# Exploring side-chain swaps in a nanobody against Surfeit locus protein 2

The target is Surfeit locus protein 2 from a flowering plant: MAKKEEEENKGKEGGNLLGPPTFKEIDNGRFKCLETGHELLAHAMDSYAQSKHCRLGLIDAALTQNKPPLNMFKQDPLCRSKLICKLTGVTVNKSEEHIWKHINGKRFLSKLEQKEAEKETPNGMVEEKSEQTPQKNVKA

The starting binder is a nanobody of 116 residues: EVQLVESGGGQVETGGSLRLSCQASGSTSSILFMAWFRQRPGKEREFVATIWMGGGLTTYGSSVKGRFTISRDNAKSTVYLQMNSLKPEDTAVYYCYAFIGDGVSWGQGTQVTVSS

Predicted starting complex, target first:
Amino acid sequence: MAKKEEEENKGKEGGNLLGPPTFKEIDNGRFKCLETGHELLAHAMDSYAQSKHCRLGLIDAALTQNKPPLNMFKQDPLCRSKLICKLTGVTVNKSEEHIWKHINGKRFLSKLEQKEAEKETPNGMVEEKSEQTPQKNVKA
Amino acid sequence: EVQLVESGGGQVETGGSLRLSCQASGSTSSILFMAWFRQRPGKEREFVATIWMGGGLTTYGSSVKGRFTISRDNAKSTVYLQMNSLKPEDTAVYYCYAFIGDGVSWGQGTQVTVSS
């Protein structure tokens, strides 16, 4: 339940999409960010969690783990600062803010609706037909 | 806020089936997708399946694809995980997960034990 530092800022544009990093105490008041390997003292945890380095590290960890919502994206092989949405084909800046705007945007949501309308959708009531991204759901 | 309650866990023999349920309550209209994760003994929590609320798109972890099916009841804010062809390595605590965009919610977990 990590959400205290953001309650007043929920109106922001998804800058904390992936939530806080995971810190593990390693020794005598020192902590390690499990997603990035960065080590720090407790007083620096809040500022590090909001740092660009940490937020990019969280995105990279989620991509590697195929963790939603990053399972809908892949690293743009031609541009390190960009991602490609597997559903829409659109290139998105590699930041939580831009990922958030994309998955809440008309193009992404329309594409989701279009897939459901094309079929009775394998995900609603159909248990055997549900297919997803890593293979054939990504054909359109 | 969203609260999640899992049910349907239990013991089952290898090759058997089990159906997990997760009911969401609270601000459920804010949910972008729901998912199942699991934590096997001695392992870190791992992704199992996702279902997107705005189109029903599903995704699966490679170890469960073809055996597990995630589905939802559009009227009840409830998500299911049908687990077929169960193996001992599927023994884990299964957690329901809801993604709200600016936050996440986890359920308390339900134990699944697959005996040889």

The target site is mostly helical. It offers nonpolar side chains, including P68, P69, M72, I103, F108 and L112, alongside polar N66 and N71 and charged K67, E113 and E116. Residues are numbered sequentially along each chain, without an antibody numbering scheme.

All structures and binding effects here are computed estimates that only experiments could confirm. Each design makes swaps in the baseline, the best binder so far. At first this is the starting nanobody, which has no reliable modelled position on the target.

## Design 1: position 56

The first swap is G to S at position 56, in CDR2, the second binding loop. The glycine's contacts are unknown. The change is predicted to hurt binding, and the baseline stays. The serine variant cannot be placed reliably either, so no contact explains the loss.

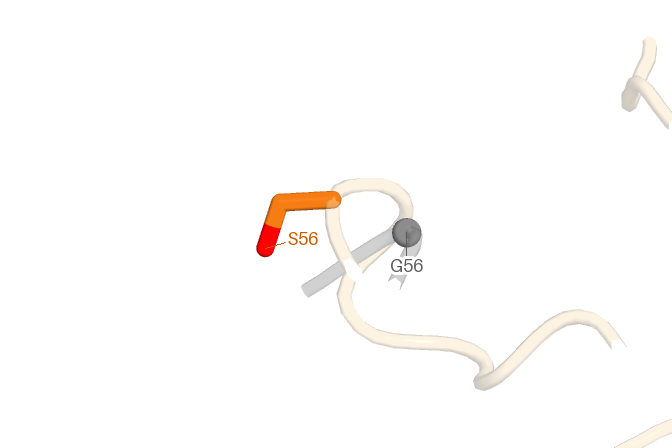
G to S at position 56, with the old side chain gray and the new one orange; target residues, blue in these close-ups, are too distant to appear here. Throughout, dashed lines are the polar contacts of just the one model drawn; only those that persist from model to model count as bonds in the text.

## Design 2: position 99

Swapping F to W at position 99 enlarges an aromatic residue in CDR3 whose partners are undefined. The likely effect is that binding gets weaker, so F99 stays. The binder's placement remains uncertain, leaving the cause open.

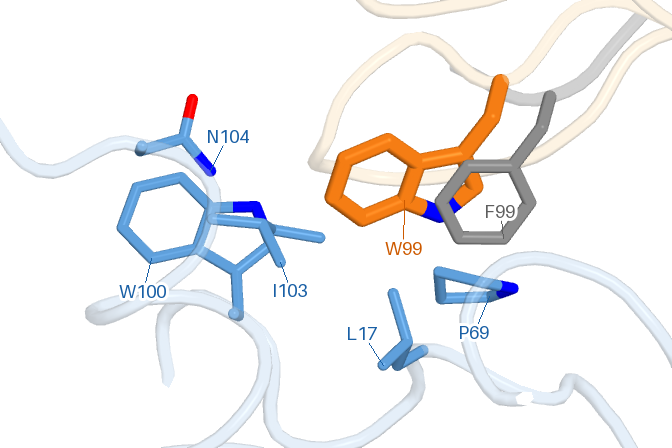
F to W at position 99, with target L17, P69, W100, I103 and N104.

## Design 3: positions 55, 57 and 58

This design combines G to Y at position 55, L to T at position 57 and T to S at position 58, all CDR2 residues without assignable contacts. The variant is predicted to be a weaker binder than the baseline and is dropped. No dependable complex emerges, and the swaps cannot be judged separately.

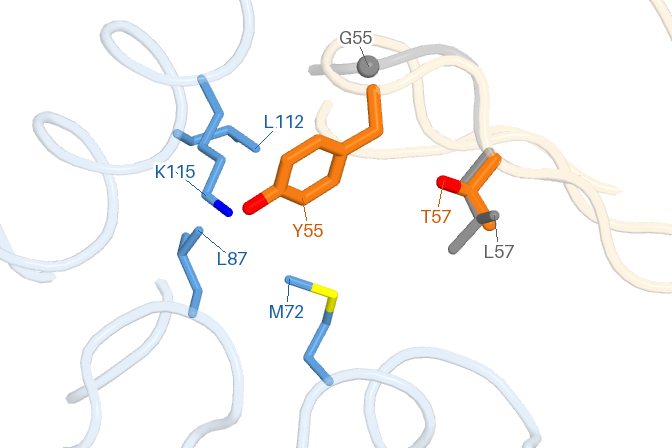
G to Y at position 55 and L to T at position 57, with target M72, L87, L112 and K115.

## Design 4: position 33

In CDR1, F to Q at position 33 replaces a ring of unknown contacts with a polar amide. Its computed effect on binding, relative to the baseline, is to reduce it, so F33 stays. Losing nonpolar surface may matter, but there is no trustworthy interface to check this against.

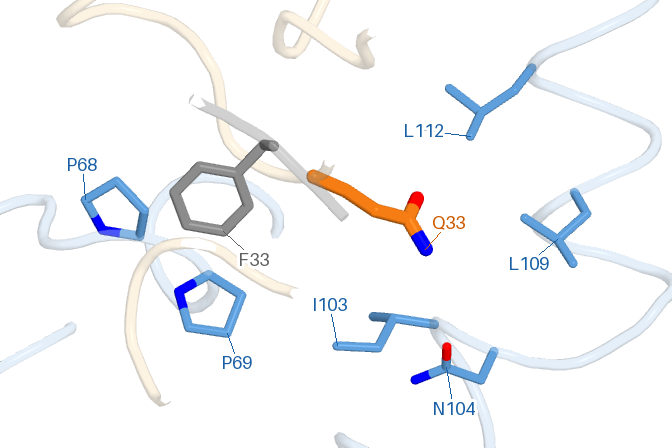
F to Q at position 33, with target P68, P69, I103, N104, L109 and L112.

## Design 5: positions 55, 57 and 99

Here G to E at position 55 and L to F at position 57 join F to W at position 99. None of the old residues has established partners. The variant is expected to bind less strongly than the baseline and is set aside. Its placement is also unresolved. The tryptophan was unfavorable alone and may contribute again.

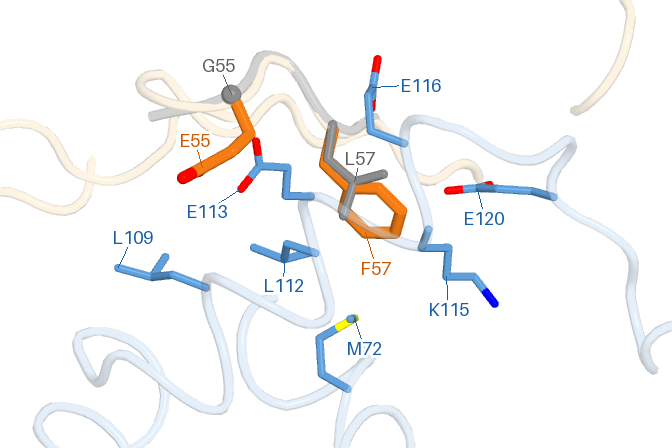
G to E at position 55 and L to F at position 57, with target residues including M72, L112, E113 and E116.

## Design 6: position 54

Swapping G to R at position 54 puts a long, positively charged side chain into CDR2, where the glycine has no defined contacts. The change is predicted to help binding greatly, and this design becomes the baseline.

The binder now takes a well-defined position. Its R54 forms a salt bridge with target E113 and lies against target L109 and L112. Arginine plausibly suits this helix because its hydrocarbon stem can cover the leucines while its charged tip meets the glutamate.

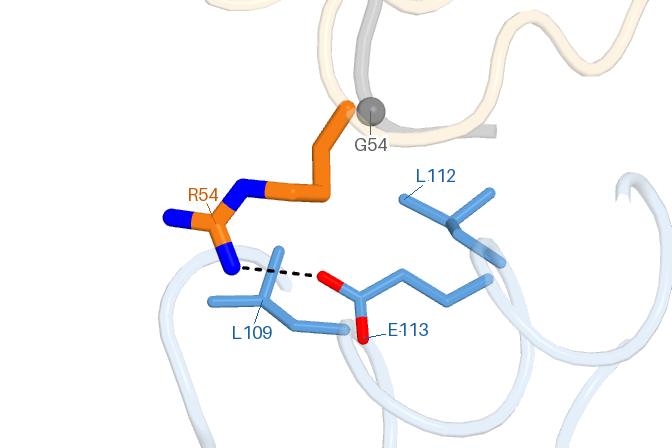
G to R at position 54, with target L109, L112 and E113.

## Design 7: position 56

The swap is G to N at position 56, where the glycine grazes target E116 and K119. Binding likely gets weaker, so G56 stays. The asparagine only brushes E116 and no longer reaches K119. It may add a polar group without finding a useful partner, though such faint contacts explain little.

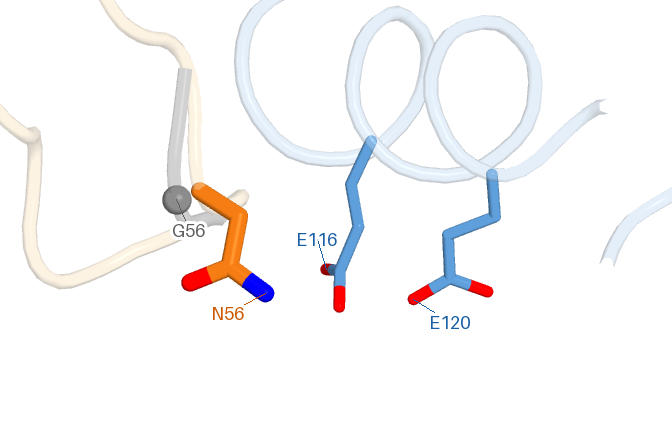
G to N at position 56, with target E116 and E120.

## Design 8: positions 32, 33 and 52

This design makes L to N at position 32, F to Y at position 33 and W to I at position 52. In CDR1, L32 rests against target I103 and N104, and F33 against target P68 and P69. In CDR2, W52 nestles among target P69, M72, I103, F108 and L112.

The variant is modelled as a much weaker binder than the baseline and is discarded. It loses its defined placement. Disrupted hydrophobic packing is a reasonable explanation, but no single swap can be blamed.

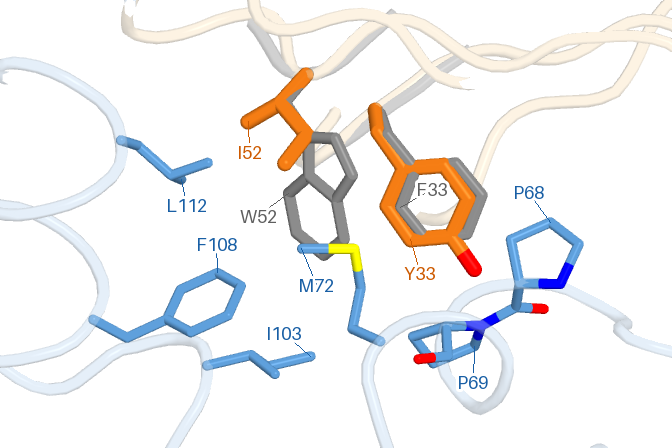
W to I at position 52 and F to Y at position 33, overlaid on the baseline complex with target P68, P69, M72, I103, F108 and L112.

## Design 9: position 52

Swapping W to F at position 52 keeps an aromatic ring at the position facing target P69, M72, I103, F108 and L112. What this does to predicted binding is reduce it sharply, so W52 stays. The complex again becomes uncertain. Phenylalanine is probably too small to span the patch that tryptophan's double ring covers, as may also be true of isoleucine in design 8.

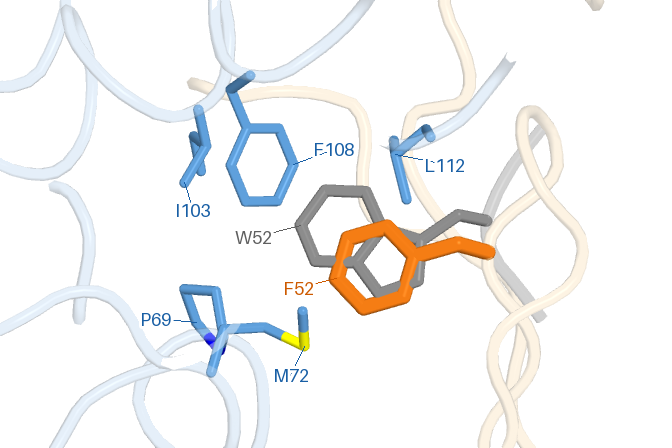
W to F at position 52, with target P69, M72, I103, F108 and L112.

## Design 10: position 59

In CDR2, T to G at position 59 replaces a residue that hydrogen-bonds to target N71. The variant is computed to bind more strongly than the baseline and takes its place.

The glycine only skims target N66 and N71, but the binder shifts. Its F47 gains packing against target K67, and its W52 now hydrogen-bonds to N71. Meanwhile, binder R54 loses its packing with target L109, and binder L57 with target L112. Removing the side chain may let the surfaces settle into a better overall fit.

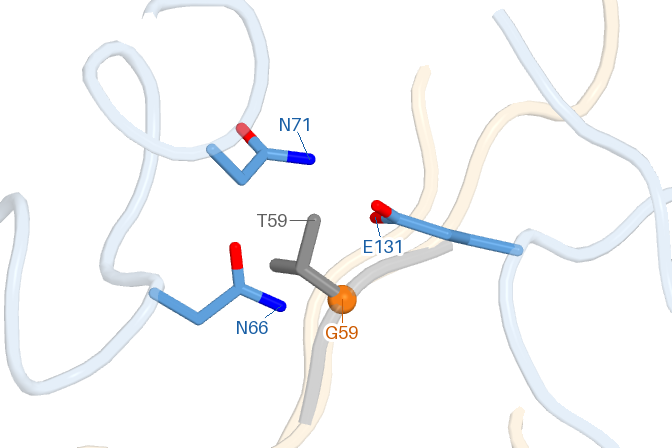
T to G at position 59, with target N66, N71 and E131.

## Design 11: positions 33, 55 and 102

The swaps are F to Y at position 33, G to T at position 55 and D to R at position 102. Binder F33 lies against target P68 and P69, G55 makes a backbone hydrogen bond to target E116, and D102 lightly contacts target W100.

The likely effect is that binding gets far weaker, and the baseline stands. The variant cannot be placed with confidence. Branched threonine might distort the loop, or tyrosine's hydroxyl might fit poorly beside the prolines, but none of the three swaps is isolated.

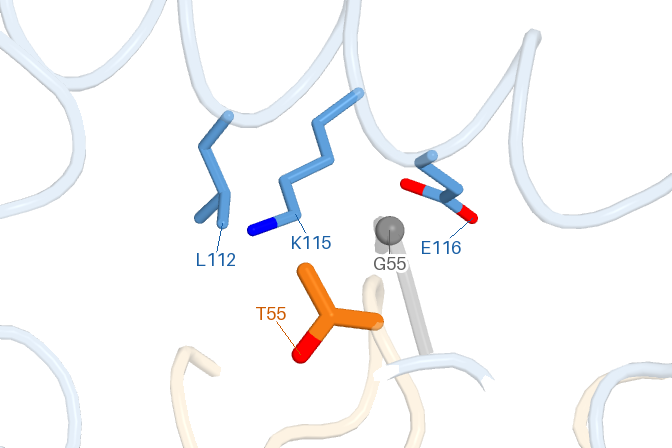
G to T at position 55, with target L112, K115 and E116.

## Design 12: positions 50, 100 and 101

This design combines T to D at position 50, I to L at position 100 and G to N at position 101. In CDR2, T50 sits against target P68. In CDR3, I100 has no consistent partner, while G101 grazes target W100 and N104.

The variant is predicted to be a stronger binder than the baseline, and all three swaps carry forward. Binder D50 keeps the P68 contact and adds a hydrogen bond to target N71, while W52 loses its own bond to N71 as the binder shifts. Binder L100 and N101 engage as little as their predecessors. Aspartate accepting a bond from the N71 amide is a plausible source of the gain, although it is not tested alone.

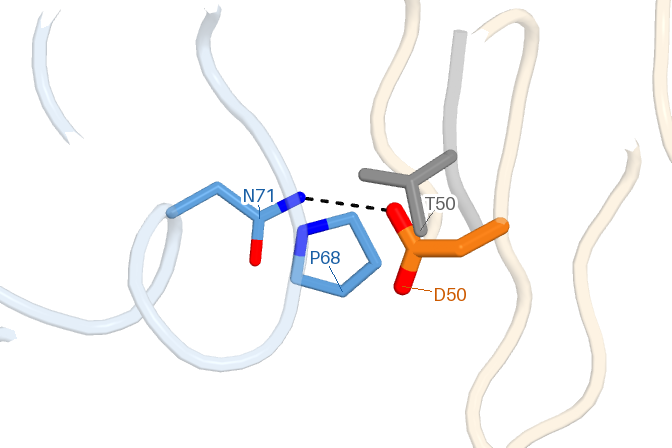
T to D at position 50, with target P68 and N71.

## Design 13: position 56

Swapping G to W at position 56 adds bulk where the glycine just reaches target K119. This does essentially nothing to modelled binding, so G56 stays.

The tryptophan hydrogen-bonds to target E116 and lies against E116, K119 and E120. The binder also shifts, bringing its L57 against target L87. There is evidently room here, but the cost of displacing water from charged residues may offset the added contacts.

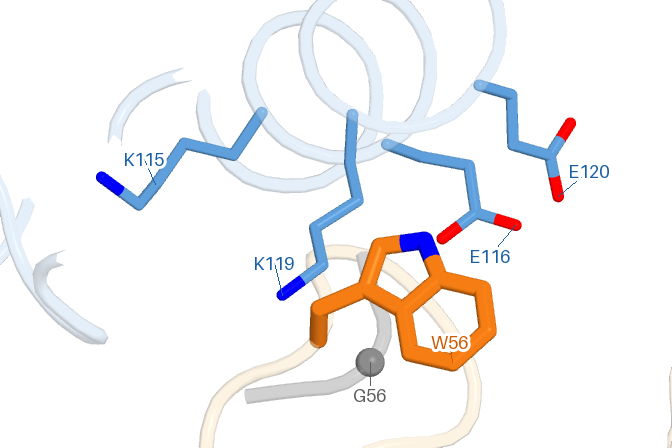
G to W at position 56, with target K115, E116, K119 and E120.

## Design 14: positions 56, 97 and 103

Here G to S at position 56 accompanies Y to I at position 97 and G to N at position 103. Binder G56 brushes target K119, and the two CDR3 residues have no lasting target contacts. The variant is expected to bind less strongly than the baseline and is dropped.

The serine hydrogen-bonds to target E116 through both backbone and side chain, while the new CDR3 residues remain unengaged. However, the binder shifts, losing its G55 backbone bond to E116 and its F99 packing against target I103. These losses may outweigh the new bonds, and any of the swaps could be responsible.

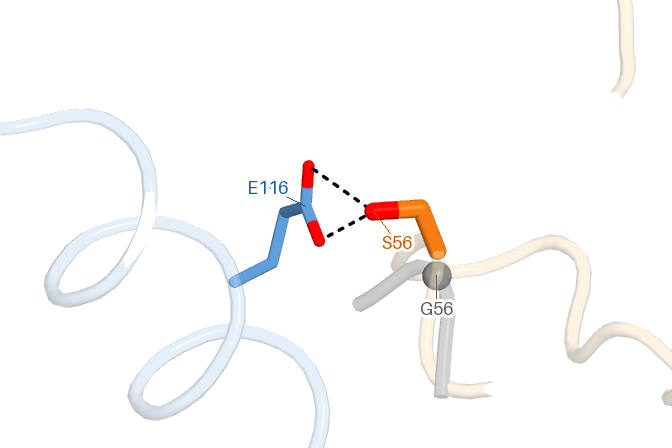
G to S at position 56, with target E116.

## Design 15: position 102

The swap is D to Y at position 102, where the aspartate now has no persistent target contact. The change is predicted to be neutral for binding, and D102 stays. The tyrosine only grazes target E13, suggesting that this position is peripheral.

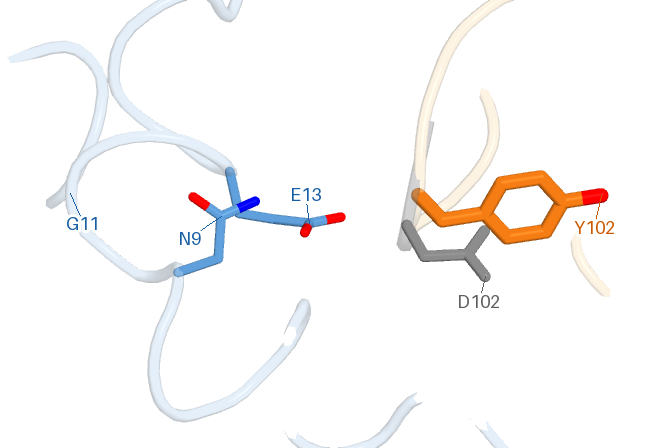
D to Y at position 102, with target N9, G11 and E13.

## The resulting binder

Design 12 is the best overall, with a confidently modelled interface and far better predicted binding than the start. It carries T to D at position 50, G to R at position 54, T to G at position 59, I to L at position 100 and G to N at position 101.

Its sequence is: EVQLVESGGGQVETGGSLRLSCQASGSTSSILFMAWFRQRPGKEREFVADIWMRGGLTGYGSSVKGRFTISRDNAKSTVYLQMNSLKPEDTAVYYCYAFLNDGVSWGQGTQVTVSS

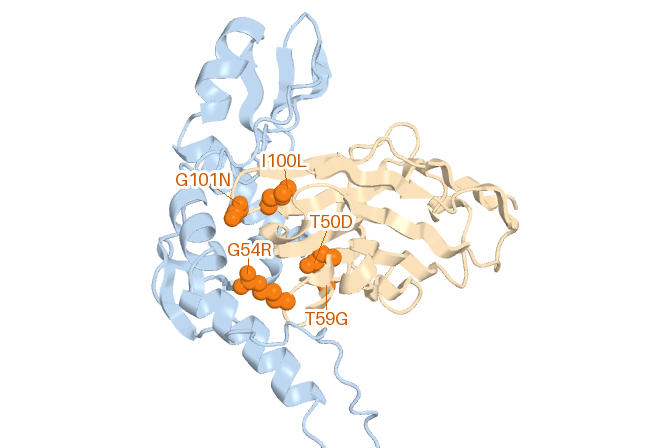
The whole final complex, with the target pale blue, the binder pale orange and side chains that differ from the start as orange spheres.

## What this target wants from a binder

The predictions favor a hydrophobic center with well-matched polar partners around it. The clearest preferences are a large aromatic W52 against target P69, M72, F108 and L112, a long, positive R54 pairing with target E113, and a small G59. With less direct support, they favor a hydrogen-bond acceptor at binder position 50, facing target N71.

Further modelled packing comes from binder F33, F37 and F47 along target N66 to P69, L57 against target M72, F99 against target L17 and I103, and E44 against target T22 and L34. Target E116 takes a backbone hydrogen bond from binder G55 and a salt bridge from binder R72, while binder Y60 makes a backbone bond to target N66.

The predictions argue against shrinking W52, making F33 more polar, or putting serine or asparagine at position 56. Large aromatics at positions 56 and 102 bring no expected gain, so each added contact is best judged by what happens across the whole interface.